# Editing an antibody Fv against a DUF2000 protein

The target is a DUF2000 domain-containing protein from Bacillota.

Target sequence: MKCIMIVDENLPTGIIANTTAALGISLASAVNGLIGKKLLDKDGRTHQGITNIPIPILTLSKEEIKVRYDELLEKQDEDIHVIGFSEIAQKSLNYDDYGVKLLGVSKSEINYLGLCLYGPKKKINKLTGNLKMLR

Starting Fv, numbered sequentially along each chain: VH: QVQLVQSGAELKKPGSSVKVSCKASGYVSINAIFNWVKQAPGQGLEWIGRIYKQDGFTHYNQDFKDKATLTVDKSTNTAYMELSSLRSEDTAVYYCAREYQARFPDWGQGTLVTVSS VL: DIQMTQSPSTLSASVGDRVTITCKASENLFVLLSWYQQKPGKAPKLLIYGASILHTGVPSRFSGSGSGTDFTLTISSLQPDDFATYYCGQVNKDSATFGQGTKVEVK

The two are predicted to dock like this:
Amino acid sequence: MKCIMIVDENLPTGIIANTTAALGISLASAVNGLIGKKLLDKDGRTHQGITNIPIPILTLSKEEIKVRYDELLEKQDEDIHVIGFSEIAQKSLNYDDYGVKLLGVSKSEINYLGLCLYGPKKKINKLTGNLKMLR
Amino acid sequence: QVQLVQSGAELKKPGSSVKVSCKASGYVSINAIFNWVKQAPGQGLEWIGRIYKQDGFTHYNQDFKDKATLTVDKSTNTAYMELSSLRSEDTAVYYCAREYQARFPDWGQGTLVTVSS
Amino acid sequence: DIQMTQSPSTLSASVGDRVTITCKASENLFVLLSWYQQKPGKAPKLLIYGASILHTGVPSRFSGSGSGTDFTLTISSLQPDDFATYYCGQVNKDSATFGQGTKVEVK
């Protein structure tokens, strides 16, 4: 199993950071077992569990992110978790506002700041193997 | 399409246990989620819990957490529900169902469990 | 826990009637509500999901509407095959719940 995120590298740094944070929270809720156990340091202090997998962050243009997300949702490969963070989500006042806005638009009207893919390593590599790391 | 075939009817005495199986066939995703639902005679549907095929993670209805134990065999795509300390109130038809995108598109045929002395 | 209340509990109708069943949720579901049909001795069958989207193979006389907490299943012209019990249901990350059911029976 492999996780990756894809963002538009031309977004402001704070927006990229927020996008990946939101996607990470959603992923941890959608997929069980991604949070490791609590650990001790040498002084006996307890550290909260964090992600137990690597999460590389790759880049695509805004236009290509939309194409990829729309294609992945149309394909409906049940082996792959696909999570998108849209401009609508980013601009909404709260989750109820987000829900109302999202219901009022079609796929052609939605653009994404980033997406997260989680699934079998071979499938994820095939989808993302040629993409550049975020720098 | 996924087909769910459950094990046959069970007649049990109070205090015993029973294990109901649900075998999935067809294409079964690695992310498949099996749910269990109780229907007592003449009653509605009551959710028992769910289990994730990939890692065996479970959620239980609070009313069933001390009654039901869910397991899954990944290699055979078979979900199991064990009911312990059977009582007459446990007499019901038990369904397995496949969860997909916040709904249950596929259901097993049901397994009648009868508890009588 | 999300509670789901259906109305009516029982409904007598004739072939050709327009049938309306309602479901009220204790929390905002937005549109994440499904309808199921069950005949005696048979497993439930998915009819509608997302409040209004027909599941594959379901006749177009079935329709669903609503959002938030109030949802409706409508059968535009009842057929003999439609005498059954209907359940609304929701599935979220932590649990699933069903309404108590509505039995549609011959008048």

None of these binders has been made or tested, so every structure and binding effect is computed rather than measured.

## 1. VH Asn31Lys + VH Arg98Tyr

VH Asn31, in CDR-H1, hydrogen-bonds to target His81 and the backbone of target Glu78 and Asp79. VH Arg98, in CDR-H3, forms a salt bridge with target Glu78. The prediction for this pair: probably a far worse binder than the start.

No reliable pose emerges. Losing those polar contacts is a plausible cause, though neither edit can be blamed alone.

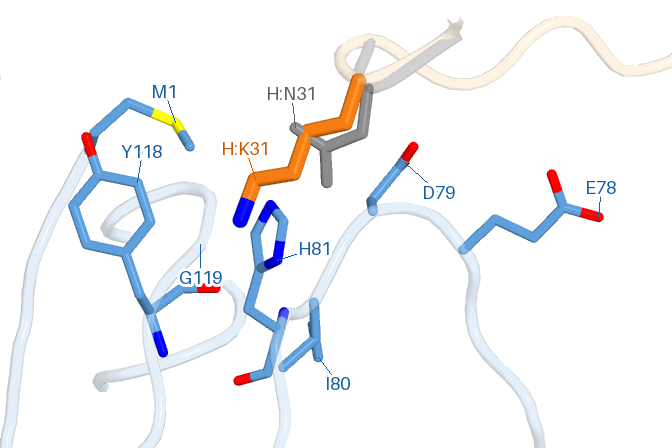
VH Asn31Lys laid onto the starting pose, with the old side chain gray, the new one orange and target residues, including Glu78, Asp79 and His81, blue. Dashes in these pictures mark polar contacts in a single prediction; the text counts only contacts that most of the models share.

## 2. VH Phe57Asn + VL Lys93Tyr

VH Phe57, in CDR-H2, rests against target Asn32, while VL Lys93, in CDR-L3, grazes target Ser29. Modeling suggests that with these edits the binder loses much of its affinity.

Its placement is uncertain, but the smaller asparagine may be unable to replace the ring's packing.

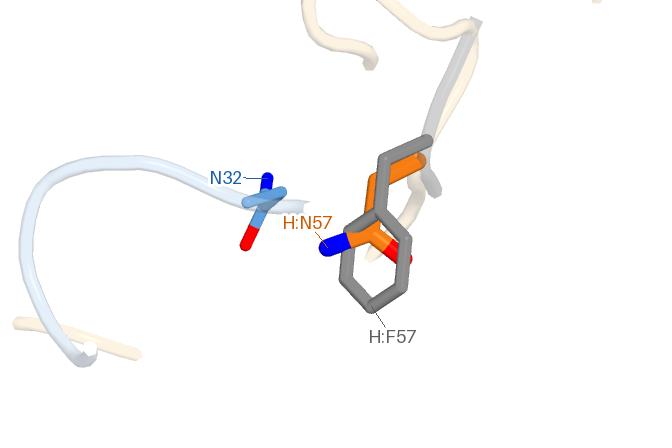
VH Phe57Asn beside target Asn32.

## 3. VH Arg98Gly + VH Tyr100Arg

Both CDR-H3 residues engage target Glu78, the arginine by charge and the tyrosine by packing. If these edits are introduced, the predicted verdict for binding is severe impairment.

There is no dependable structure to inspect. An arginine two positions along apparently cannot stand in for the original, and glycine may also loosen the loop.

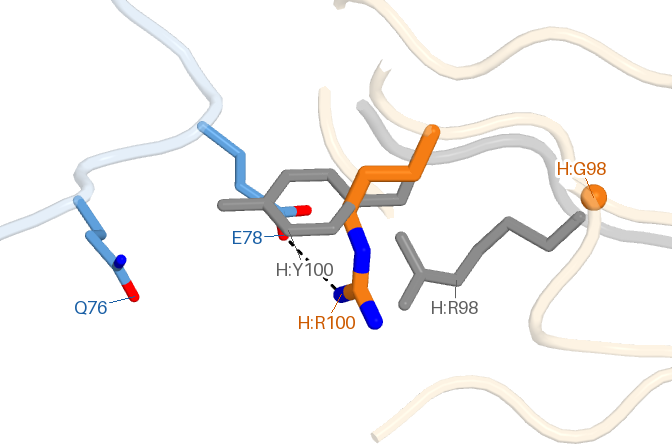
VH Arg98Gly + VH Tyr100Arg near target Gln76 and Glu78.

## 4. VH Ser29Asn + VH Gln54Met

VH Ser29, in CDR-H1, lies against target Glu78, hydrogen-bonding to its backbone and to target Asp79. VH Gln54, in CDR-H2, skims target Met1 and Tyr118. Against the target, this form is predicted to perform far worse than the running best, still the starting design.

The pose is unresolved. Asparagine may be too long to reproduce the hydrogen bonds of serine.

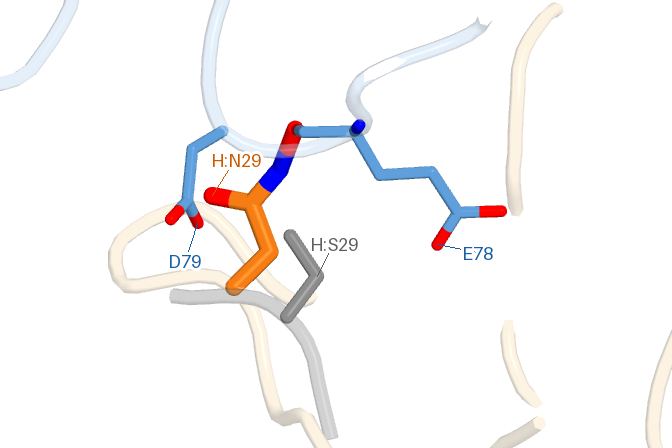
VH Ser29Asn with target Glu78 and Asp79.

## 5. VH Asn31Phe + VH Asp55Glu + VL Asn28Lys

VH Asn31 hydrogen-bonds to target Glu78, Asp79 and His81. VH Asp55 (CDR-H2) just reaches target Asn32, and VL Asn28 (CDR-L1) just reaches target Asp96. With these edits, the binder is predicted to hold the target more firmly, and all three carry forward.

VH Phe31 nestles among target Met1, Asp79, Ile80, His81 and Tyr118, trading hydrogen bonds for broad packing. VH Glu55 leans on target Asn32, and VL Lys28 forms a salt bridge with target Asp96. Extra buried surface and charge pairing could both contribute.

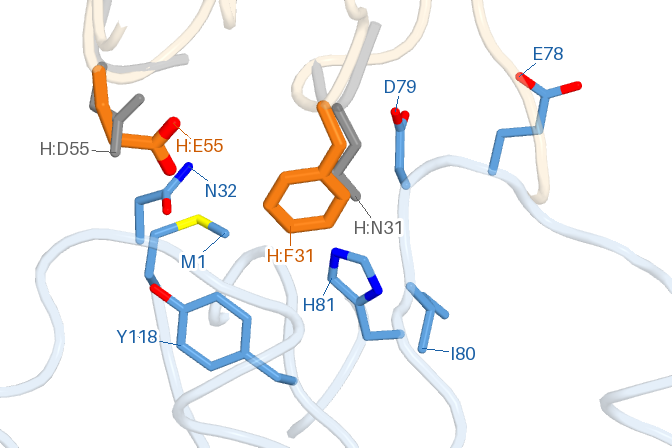
VH Asn31Phe + VH Asp55Glu among target residues including Met1, Asn32, His81 and Tyr118.

## 6. VH Tyr27Phe + VH Ser29Arg + VL Phe30Trp

In CDR-H1, VH Tyr27 hydrogen-bonds to target Asp79, and VH Ser29 to both target Glu78 and Asp79. VL Phe30, in CDR-L1, covers Gly99 and Leu103 on a target helix. These edits leave the modelled hold far looser than that of the running best.

No convincing complex results. Both CDR-H1 edits remove hydroxyls, which probably matter to target Asp79, and tryptophan may crowd the helix.

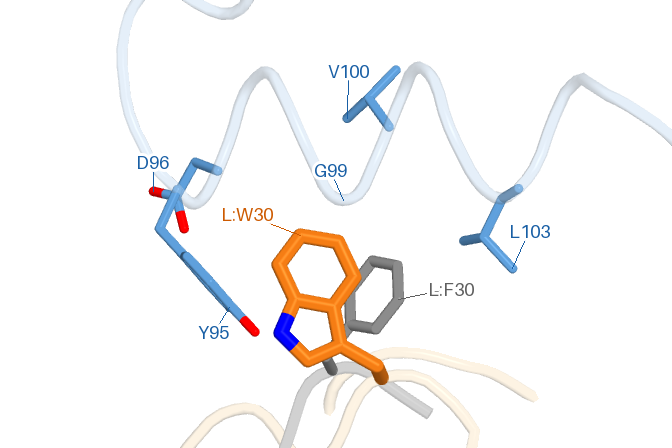
VL Phe30Trp near target Asp96, Gly99 and Leu103.

## 7. VH Ile30Met + VH Tyr100Ser

VH Ile30, in CDR-H1, sits against target Met1, Asp79 and Pro120, and its backbone hydrogen-bonds to that aspartate. VH Tyr100 flanks target Glu78. The computed reading: probably a much worse binder.

The new contacts cannot be trusted. Serine likely gives up the ring's packing, and flexible methionine may fit less snugly than branched isoleucine.

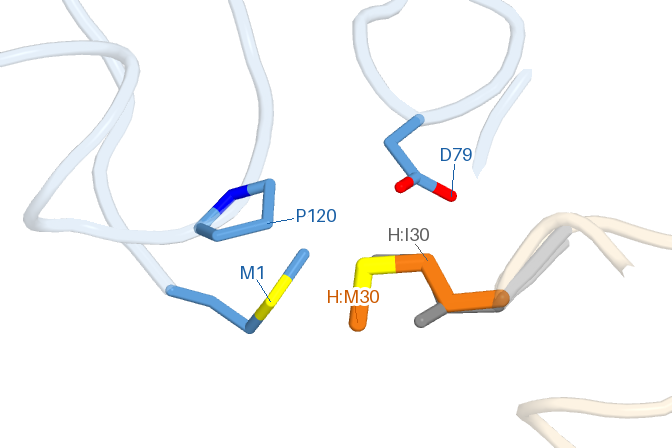
VH Ile30Met with target Met1, Asp79 and Pro120.

## 8. VH Phe31Lys + VH Phe57Val

VH Phe31 fills the patch around target Ile80 and Tyr118, and VH Phe57 contacts target Asn32. Modeling suggests that replacing both costs the binder a great deal of affinity.

The variant finds no clear binding mode. Two rings disappear at once, and lysine's charge may be costly to bury in a partly nonpolar patch.

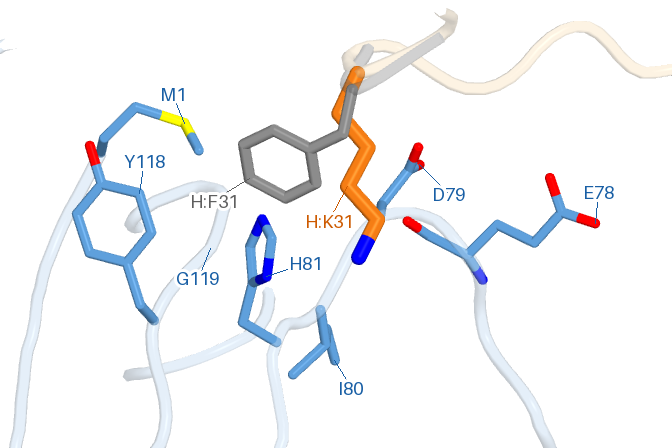
VH Phe31Lys near target Met1, Ile80, His81 and Tyr118.

## 9. VH Ile30Arg + VH Glu55Gln

VH Ile30 touches target Met1, Asp79 and Pro120, while VH Glu55 meets target Asn32. If these edits go in, the expected verdict is strongly impaired binding.

Arginine might seem a natural partner for the aspartate, but no credible pose supports that. Shape may count for more than charge here, although the glutamine could share the blame.

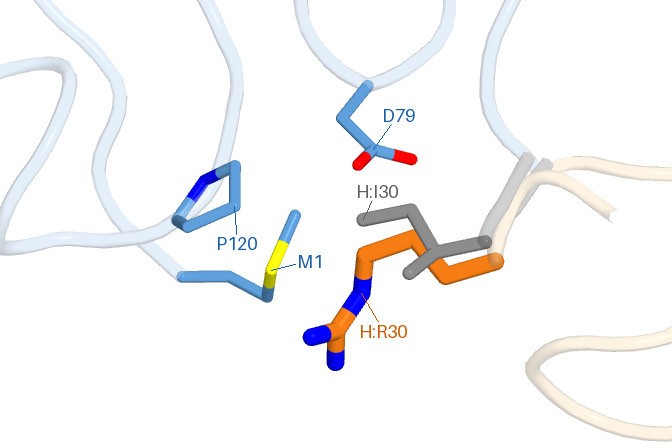
VH Ile30Arg beside target Met1, Asp79 and Pro120.

## 10. VH Ile30Leu + VL Lys28Arg + VL Phe30Gly

VH Ile30 has the same three neighbors, VL Lys28 pairs with target Asp96, and VL Phe30 lies over target Gly99 and Leu103. This form is computed to perform far worse against the target than the running best.

Its geometry is unsettled. Glycine's loss of the whole ring is an obvious suspect, so the two conservative edits cannot be judged separately.

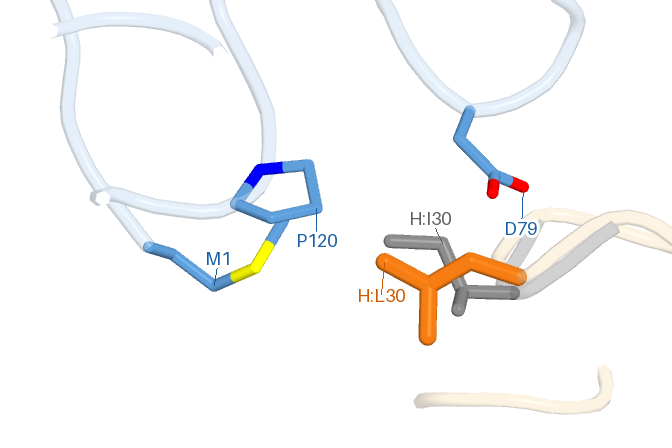
VH Ile30Leu near target Met1, Asp79 and Pro120.

## 11. VH Phe31Ala + VH Tyr52Val + VL Phe30Leu

VH Phe31 occupies the patch around target Ile80, VH Tyr52 in CDR-H2 brushes target Asn32, and VL Phe30 meets target Gly99 and Leu103. With these edits, the binder is expected to hold the target much less firmly.

It cannot be placed with confidence. Shrinking three aromatic residues together probably sacrifices too much contact surface.

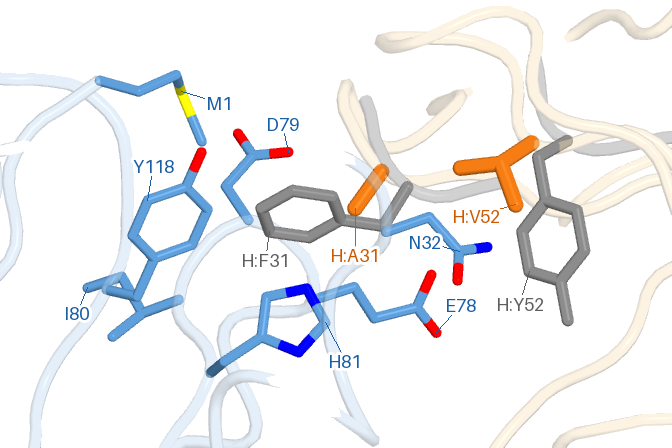
VH Phe31Ala + VH Tyr52Val with target residues including Asn32, Ile80, His81 and Tyr118.

## 12. VH Tyr52Lys + VL Leu32Val

VH Tyr52 has only glancing contact with target Asn32, and VL Leu32, in CDR-L1, has no lasting target contact. The pair leaves the predicted hold tighter than that of the running best, and both edits are kept.

VH Lys52 hydrogen-bonds to target Asn32 and the backbone of target Ala30, probably because its flexible chain brings an amine within reach of their oxygens. VL Val32 stays off the target, but VL Phe30 now also contacts target Asp96, so an indirect contribution is possible.

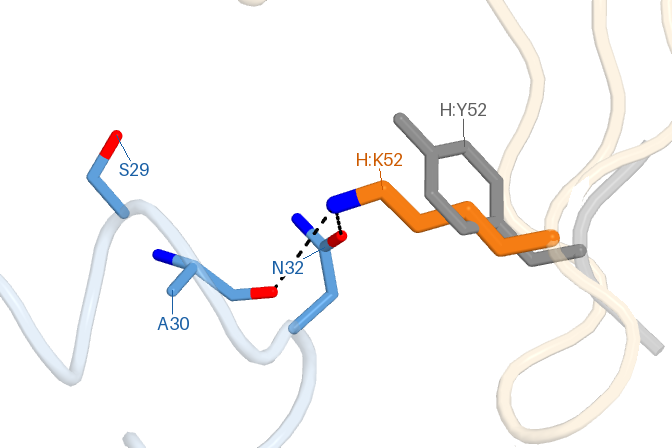
VH Tyr52Lys with target Ser29, Ala30 and Asn32.

## 13. VH Ser29Met + VH Tyr100Asp

VH Ser29 hydrogen-bonds to target Glu78 and Asp79, and VH Tyr100 presses on that glutamate. The forecast: probably a far worse binder than the running best.

No trustworthy pose is available. Methionine lacks the hydroxyl, and the new aspartate may be repelled by this acidic target loop.

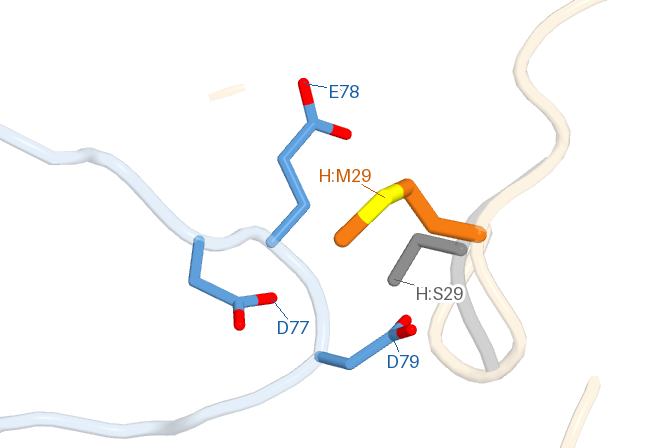
VH Ser29Met laid onto the earlier design's pose, beside target Asp77, Glu78 and Asp79.

## 14. VH Gln101Lys + VL Lys93Asn

VH Gln101, in CDR-H3, grazes target Gln76, as VL Lys93 does target Ser29. Modeling suggests that with these edits the binder gains affinity, so both carry forward.

VH Lys101 remains marginal to target Gln76, and VL Asn93 makes no persistent target contact. Elsewhere, VH Lys52 adds a hydrogen bond to the backbone of target Ser29. The edited residues' own contacts do not explain the gain.

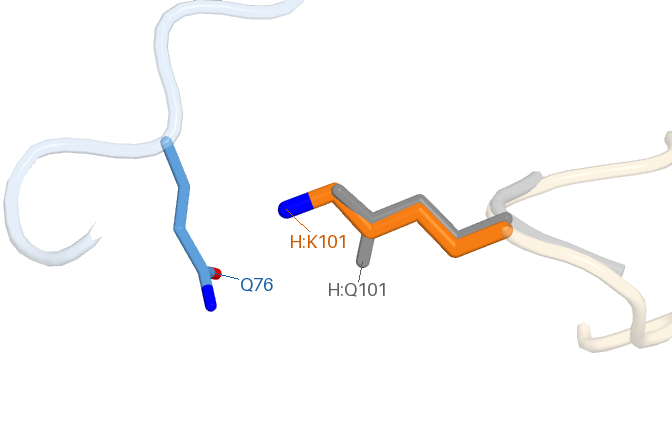
VH Gln101Lys near target Gln76.

## The best design and what the predictions favor

Variant 14 is the overall best, predicted to bind far better than the start, with a confidently modelled interface. It carries VH Asn31Phe + VH Tyr52Lys + VH Asp55Glu + VH Gln101Lys + VL Asn28Lys + VL Leu32Val + VL Lys93Asn.

Final sequence: VH: QVQLVQSGAELKKPGSSVKVSCKASGYVSIFAIFNWVKQAPGQGLEWIGRIKKQEGFTHYNQDFKDKATLTVDKSTNTAYMELSSLRSEDTAVYYCAREYKARFPDWGQGTLVTVSS VL: DIQMTQSPSTLSASVGDRVTITCKASEKLFVVLSWYQQKPGKAPKLLIYGASILHTGVPSRFSGSGSGTDFTLTISSLQPDDFATYYCGQVNNDSATFGQGTKVEVK

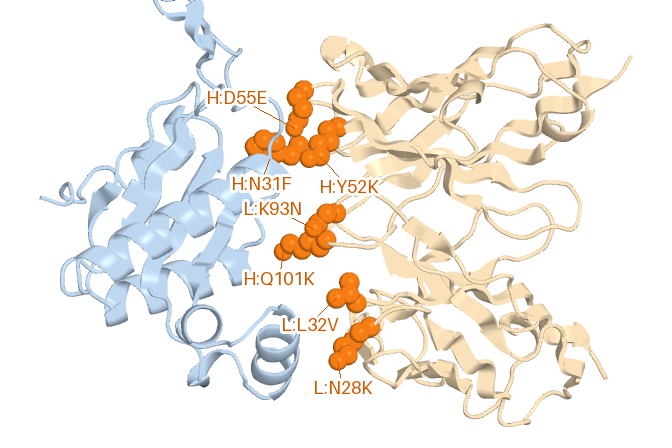
The whole final complex, with the target pale blue, the binder pale orange and side chains that differ from the start as orange spheres.

Because no edit appears alone, preferences at single positions are inferences. Around target Glu78 and Asp79, the predictions favor the hydroxyls of VH Tyr27 and VH Ser29, the branched shape of VH Ile30, the positive charge of VH Arg98 and the ring of VH Tyr100. The adjoining patch at target Met1, Ile80, His81 and Tyr118 suits aromatic VH Phe31.

Near target Asn32, they favor a long hydrogen-bond donor, VH Lys52, with packing from VH Glu55 and VH Phe57. The target helix bearing Gly99 and Leu103 takes nonpolar VL Phe30 and VL Val31. The VL Lys28 salt bridge looks less central, as it is not among the final design's main contacts.

The predictions argue against shrinking the contacting rings, lengthening VH Ser29, replacing VH Ile30, putting lysine at VH position 31, or bringing negative charge toward target Glu78.